Designing a minibinder against a nucleotidyl transferase domain

An arginine sat on a loop of the target, its long side chain ending in a positive charge, with a stretch of helix rich in leucine, isoleucine and alanine elsewhere on the same surface. The target was a polymerase nucleotidyl transferase domain-containing protein from an Actinomycetes bacterium, possibly a single domain of it, and the binder was a helical minibinder of 64 residues. All structures and effects on binding described here came from computer prediction, and none from laboratory measurement.

Target sequence: MKNKLEELKVERVTIIELAKKHKAFNVAVFGSVARGNENSKSDIDFLVDFELGASLIDQAALRIDLCELLETEIDLISRKALRASDRNILQDAIYI

Starting binder: SERAEYLAKILSLLRRAGSMSFDDLEESLEELKEEIERNVDSLEDRALLIRALAFVFDYWRRSR

Co-folded model of the target and the binder:
Amino acid sequence: MKNKLEELKVERVTIIELAKKHKAFNVAVFGSVARGNENSKSDIDFLVDFELGASLIDQAALRIDLCELLETEIDLISRKALRASDRNILQDAIYI
Amino acid sequence: SERAEYLAKILSLLRRAGSMSFDDLEESLEELKEEIERNVDSLEDRALLIRALAFVFDYWRRSR
């Protein structure tokens, strides 16, 4: 299944609802899925913002829910956790 | 290494987690998360370490 980005677009509403449930917003994908060069074993790399008051627990729960929804390995990174040296990743990001 | 240093801290927390209250665990997890985000240069290492912290919470929850 080469086109994981299209799968994400089909599930867009559900992904946004899961993010909101766990205090997350501004959901984007990056990495191989965003560049269009993923294979069937590729993780889906998500980048999100968290509301003030969110904790690691919210981040963990969102990752689990996304893994269950999308039935694949998920990497979930808070945008706040990015450093200036990580900016190349931001250039590929595609917002859901 | 930064990764090895923080993995050791996370393992230490995992060993203690079963005897911790939710409030104490949450505080410890957030402190380590902030240290990792501040001090670990590699994005790959930060992501790995944050997942390890999330595993500690999942273990704590399941052990209740």

The starting binder could not be placed on the target with confidence. It served as the initial running best, and each mutant was built from the running best of the time and compared with it.

The mutant D41S/R46Y, assessed against the target, showed essentially no change in predicted affinity. The binder lost a negative charge in a loop and a positive one in its third helix, and its position remained uncertain. Neither substitution was kept.

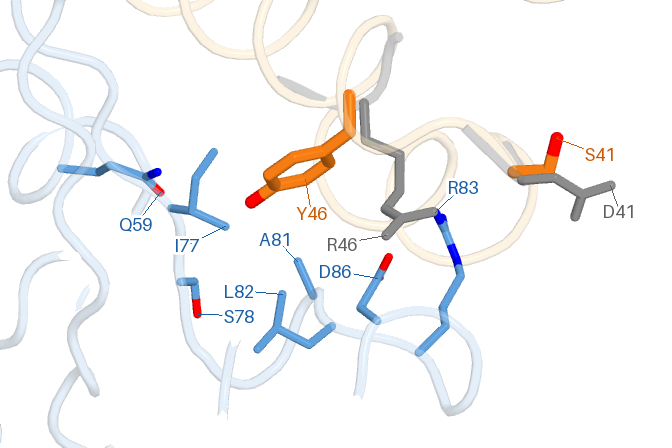
R46Y and D41S near target Ala81, Leu82, Arg83 and Asp86, with old side chains in gray, new ones in orange and target residues in blue. Only one of the repeated predictions is pictured each time, with dashes for its possible hydrogen bonds; the description keeps to bonds found in a majority of the models.

Computationally, the binder carrying L29I and E37Q bound less favorably than the running best. Both lay in its second helix, where isoleucine's early branch suits the backbone less well than leucine does. With no reliable pose, contacts could not explain the decline.

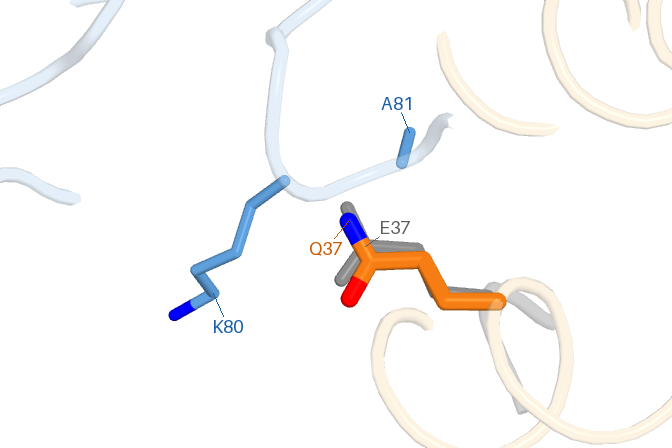
E37Q beside target Lys80 and Ala81.

With N39Q, R51L and L53K made, the binder was expected to bind worse. A second-helix amide was lengthened, while the third helix lost a positive charge at one position and gained one at another. No dependable interface emerged.

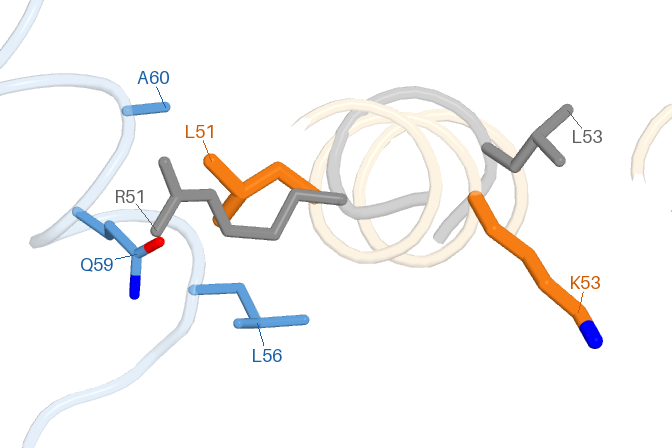
R51L and L53K near target Leu56, Gln59 and Ala60, with the old binder laid onto the new pose.

The mutant L29F/F57M left predicted affinity about where it had been. The binder gained an aromatic ring on its second helix and lost one from its third. This exchange of hydrophobic groups did not settle its placement, and it was not retained.

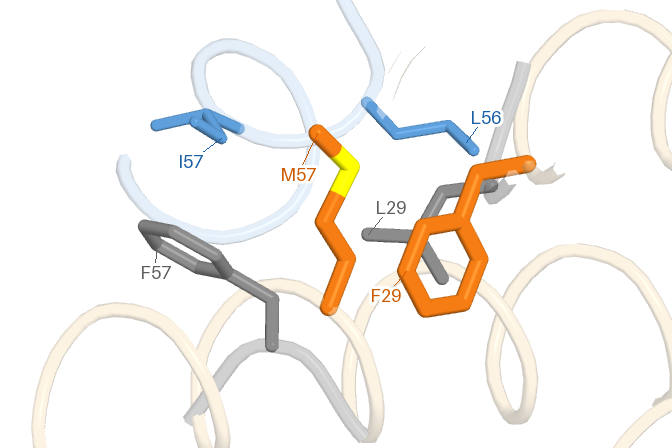
F57M and L29F near target Leu56 and Ile57.

In the calculation, the binder carrying R38F and L53P compared unfavorably with the running best. Its pose was again undefined. Proline lacks the backbone hydrogen that a helix needs and may have disturbed the third helix, although its effect was not separated from that of the new phenylalanine.

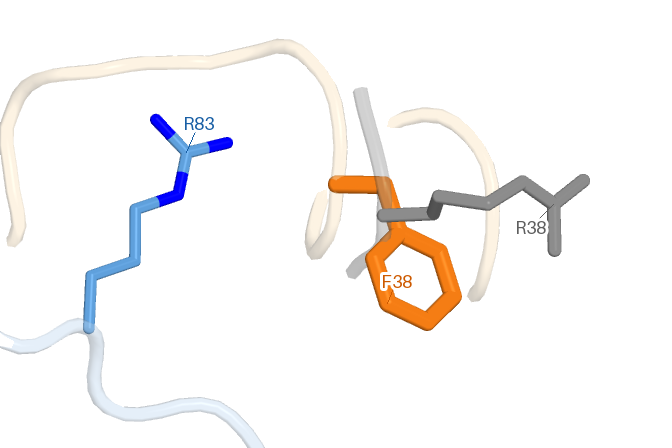
R38F beside target Arg83.

Making F22L, N39E and I50N was predicted to weaken binding. The binder's second helix lost a ring and gained an acid, and a hydrophobic residue of the third became polar. There were no trustworthy contacts to interpret.

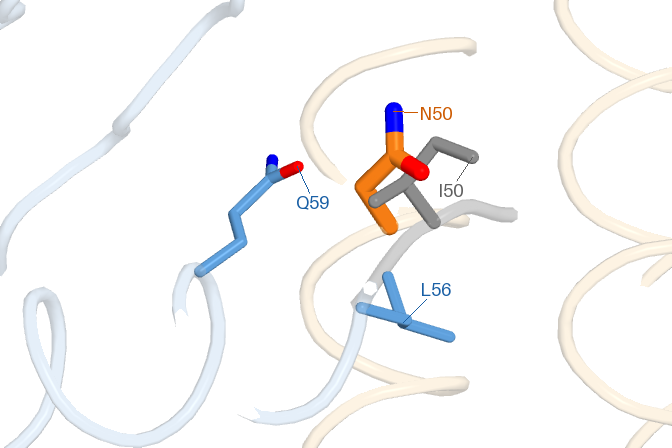
I50N near target Leu56 and Gln59.

The mutant E26D/L29I/D41S registered a loss in computed affinity. It shortened an acid on the binder's second helix and repeated earlier substitutions in a new combination. The pose stayed unresolved, and the starting sequence remained the running best.

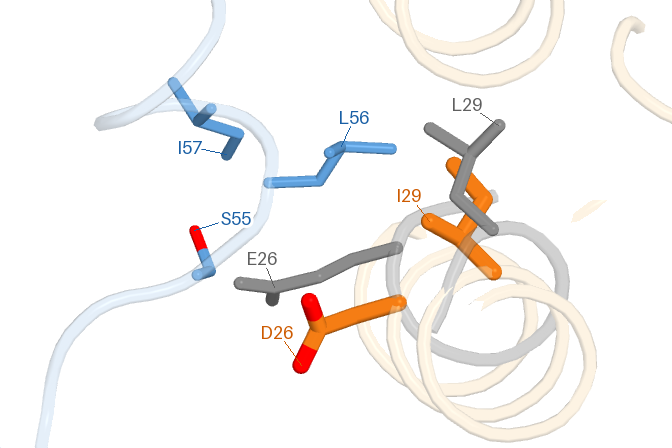
L29I and E26D near target Ser55, Leu56 and Ile57.

As modelled, the binder carrying K33R and F57Y bound far more favorably than the running best, and it took that place. A confident pose appeared. Binder Arg33, on the second helix, lay against target Leu56, while binder Tyr57, on the third, rested on target Ile57, Ala60 and Ile64. Arginine's flat tip can cover a hydrophobic side chain, and tyrosine keeps phenylalanine's ring while adding a hydroxyl that tolerates water. Either could have suited this exposed hydrophobic helix, but their contributions were not separated.

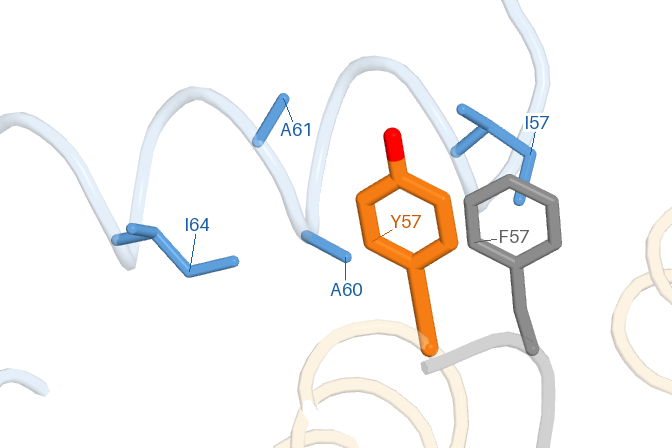
F57Y with target Ile57, Ala60, Ala61 and Ile64.

With E37D and A54E added, the binder was predicted to bind far better, and this mutant became the running best. Binder Ala54, on the third helix, had touched only target Ala60. Glutamate preserved that contact and added a hydrogen bond to target Gln59 and a salt bridge with target Arg63. Binder Asp37 kept the backbone hydrogen bond to target Arg83 but gave up contact with target Ala81, and binder Leu43 slipped off target Ile89. The new polar pairings were the likeliest source of the gain, though A54E was not tested alone.

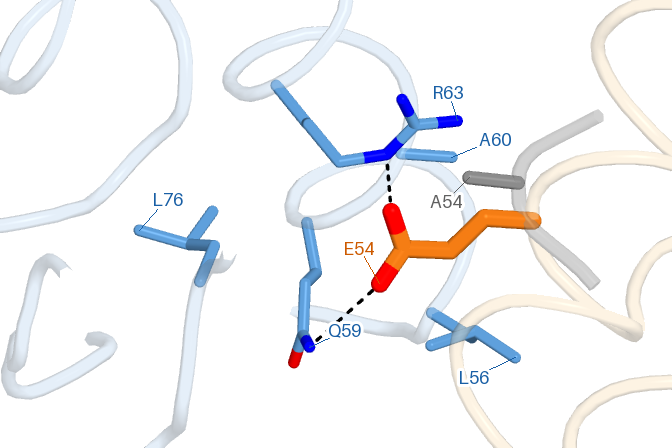
A54E with target Gln59, Ala60 and Arg63.

The mutant R33Q/L43V showed a large loss in predicted affinity and was discarded. Binder Gln33 still met target Leu56, as arginine had. On the third helix, binder Leu43 had reached target Leu82 and Asp86, whereas the shorter valine reached only Asp86. Binder Glu30 also lost its hydrogen bond to the backbone of target Leu56, and binder Tyr57 left target Ile64. The smaller side chains appeared to loosen the interface beyond their own positions.

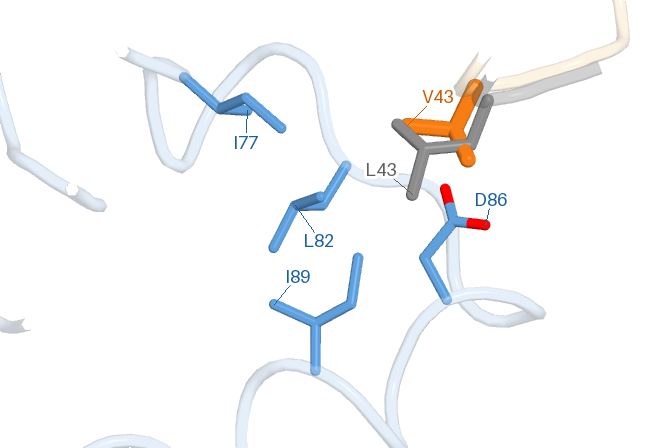
L43V with target Ile77, Leu82, Asp86 and Ile89.

By computation, the binder carrying L29I, I50R and Y57V bound much less favorably than the running best. Binder Leu29 had lain against target Leu56, binder Ile50 had grazed target Leu56 and Gln59, and binder Tyr57 had spanned target Ile57, Ala60 and Ile64. The mutant could no longer be placed reliably. Valine was probably too small to replace the ring, but the new branch at position 29 or the charge at position 50 could also have mattered.

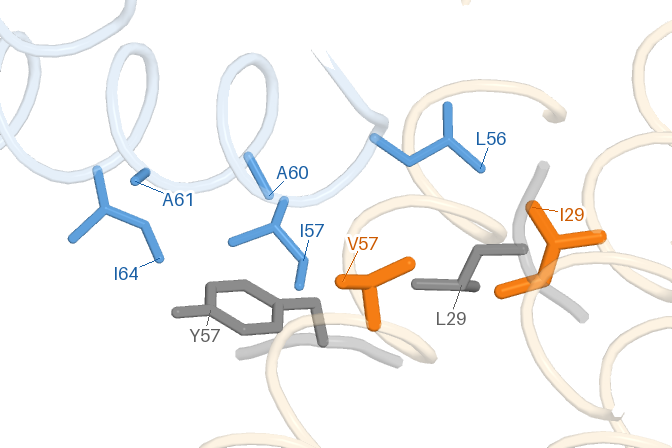
Y57V and L29I near target Leu56, Ile57, Ala60 and Ile64.

Introducing E30M and E54Y was expected to make binding far worse. Binder Glu30 had touched target Ser55 and hydrogen bonded to the backbone of target Leu56, while binder Glu54 had paired with target Gln59 and Arg63. With both acids gone, the pose became uncertain. Methionine is a poor hydrogen bond acceptor and tyrosine carries no charge, so the loss of these polar anchors was a plausible cause.

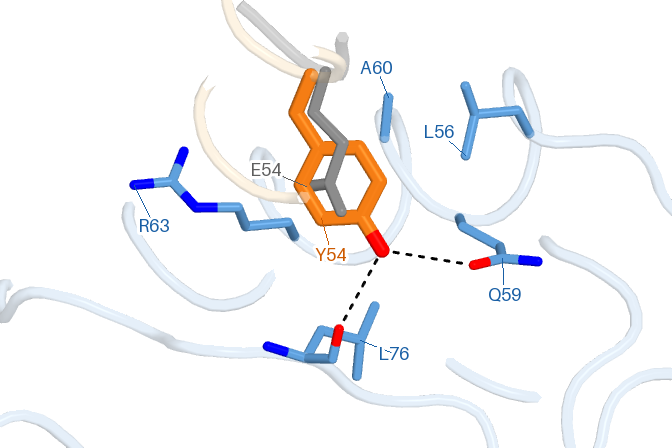
E54Y with target Gln59, Ala60 and Arg63.

The mutant F55M/Y57K gave a steep fall in modelled affinity, and its placement could not be trusted. Binder Phe55 had made no consistent contact with the target, so any effect there was presumably indirect. Lysine at binder position 57 put a flexible, charged chain where a ring had covered target Ile57, Ala60 and Ile64, probably a poor match for that nonpolar surface.

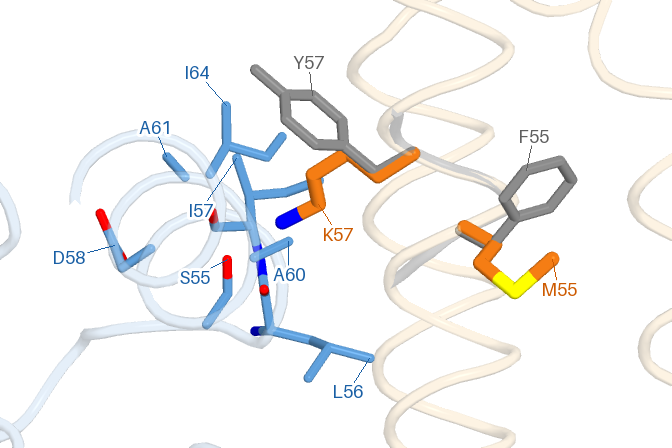
Y57K and F55M near target Ile57, Ala60 and Ile64, with the mutant laid onto the earlier design's pose.

In the prediction, the binder carrying R51E and R61Q compared very unfavorably with the running best. Binder Arg51, on the third helix, had formed salt bridges with target Asp43, Glu73 and Asp75, despite the like charge of target Arg63 nearby. Glutamate lost those bridges and only brushed Arg63, as might be expected of an acid facing an acidic cluster. Binder Gln61 failed to keep arginine's contact with target Ile64, and binder Tyr57 lost that residue too.

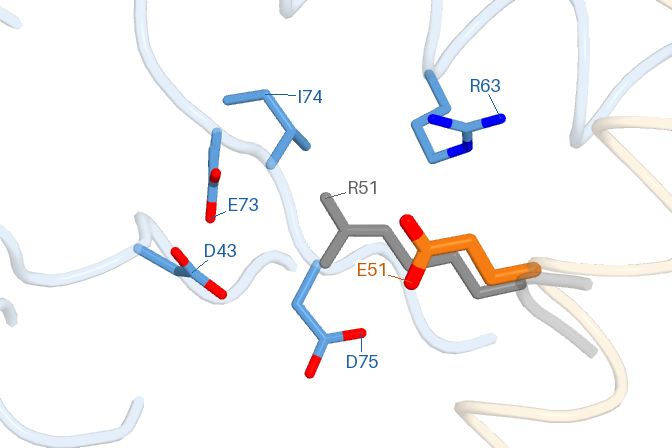
R51E with target Asp43, Arg63, Glu73 and Asp75.

With E26S and L29S made, the binder was predicted to bind much worse. Binder Glu26 had hydrogen bonded to target Ser55 and lain along both Ser55 and Ile57, but serine held neither. Binder Ser29 scarcely reached target Leu56, which leucine had covered. Binder Glu30 lost contact with target Ser55, and binder Tyr57 with target Ala60 and Ile64. New contacts from binder Leu43 to target Ile77 and Ile89 did not compensate. Serine seemed too short for this part of the second helix.

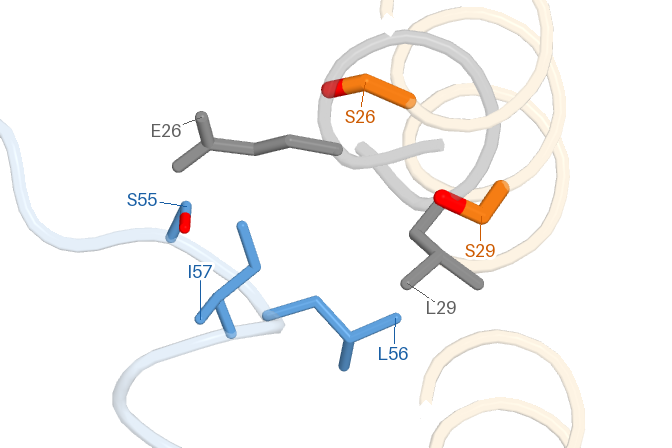
E26S and L29S with target Ser55, Leu56 and Ile57.

The mutant F22I/L43A showed a loss in predicted affinity. Binder Ile22 retained phenylalanine's contact with target Ile57, but binder Ala43 reached neither target Leu82 nor Asp86. Binder Arg38 and Asp41 lost their links to target Arg83, and binder Arg46 its salt bridge with target Asp86, although the third helix gained contacts with target Leu56, Ala61 and Arg63. Leucine may therefore have helped seat the neighboring polar residues. The decline was smaller than with R33Q/L43V, even though alanine is shorter than valine, hinting that R33Q had shared in that earlier loss.

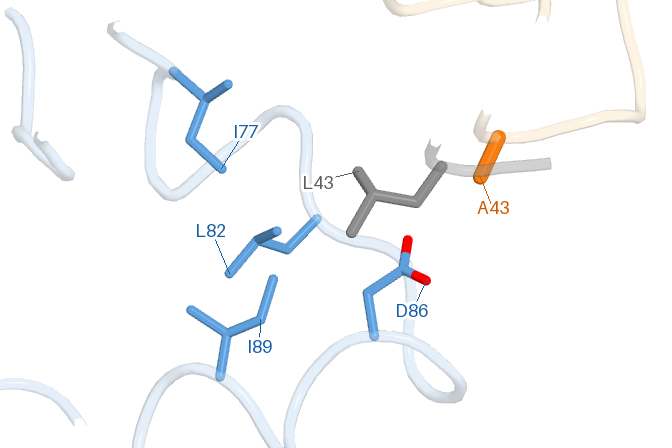
L43A with target Ile77, Leu82, Asp86 and Ile89.

Computationally, the binder carrying F22R, E30D and D37Y bound more favorably than the running best and replaced it. Binder Arg22 still touched target Ile57, and binder Asp30 preserved glutamate's contacts with target Ser55 and Leu56. Binder Tyr37 kept the backbone hydrogen bond to target Arg83 and also lay against target Lys80 and Ala81. Binder Arg46 gained a hydrogen bond to the backbone of target Ala81, while binder Arg51 came against target Arg63 and lost its bridge to target Asp43. The added surface of the tyrosine ring offered a reasonable explanation, though no mutant isolated it.

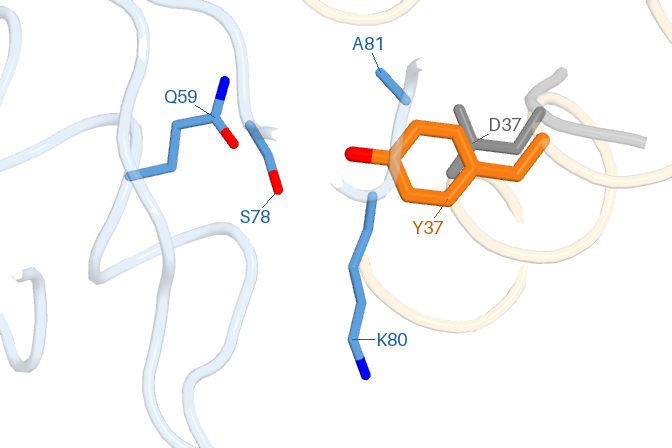
D37Y with target Gln59, Ser78, Lys80 and Ala81.

Making Y37K and R38E was predicted to weaken binding, and neither was kept. Both binder positions retained their backbone hydrogen bonds to target Arg83. Binder Lys37 still touched target Ala81, but traded the ring's contact with target Lys80 for a hydrogen bond to its backbone. Binder Arg46 lost its bond to target Ala81, binder Arg61 left target Ile64, and binder Arg51 drew away from target Arg63 while regaining target Asp43. These shifts suggested a poorer fit, without showing which substitution was responsible.

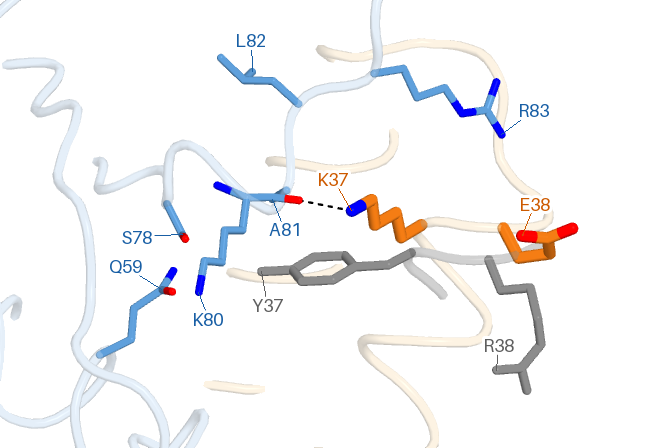
Y37K and R38E with target Lys80, Ala81, Leu82 and Arg83.

The best design overall carried F22R, E30D, K33R, E37Y, A54E and F57Y. It had a confidently modelled interface and was predicted to bind far better than the starting binder.

Final binder: SERAEYLAKILSLLRRAGSMSRDDLEESLDELREEIYRNVDSLEDRALLIRALEFVYDYWRRSR

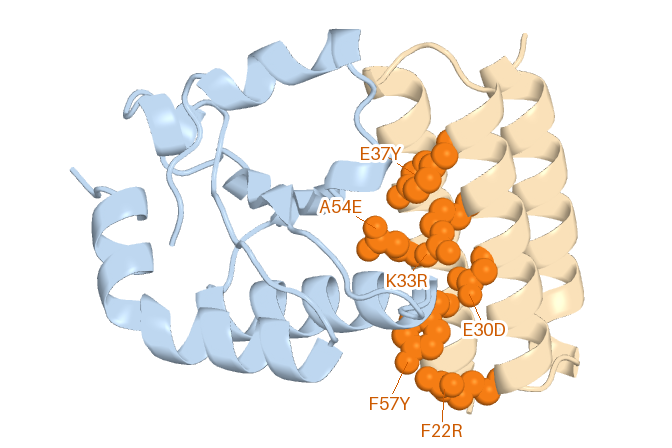
The whole final complex, with the target in pale blue, the binder in pale orange and the side chains that differ from the start as orange spheres.

The predictions favored a binder that covered the target's hydrophobic helix and met the polar groups around it, with the caution that every mutant combined substitutions. Binder Leu29, Arg33 and Leu53 gathered around target Leu56. Binder Tyr57 spanned target Ile57, Ala60 and Ile64, with binder Asp58 and Arg61 also against Ile64. Binder position 22 reached target Ile57 with several kinds of side chain. Acids were favored at binder positions 26 and 30, facing target Ser55 and the backbone of Leu56, and at position 54, facing target Gln59 and Arg63. Arginine at binder position 51 complemented target Glu73 and Asp75.

At target Arg83, the models favored backbone hydrogen bonds from binder residues 37, 38 and 40 and a salt bridge from binder Asp41. Alongside these, they preferred tyrosine at binder position 37 against target Lys80 and Ala81, and a full-sized leucine at position 43 against target Leu82, Asp86 and Ile89, with binder Arg46 pairing with Asp86. They weighed against mutants that cut binder positions 26 and 29 down to serine, shortened Leu43, removed the acids at 30 and 54, reversed the charge at 51, or replaced Tyr57 with a small or charged side chain.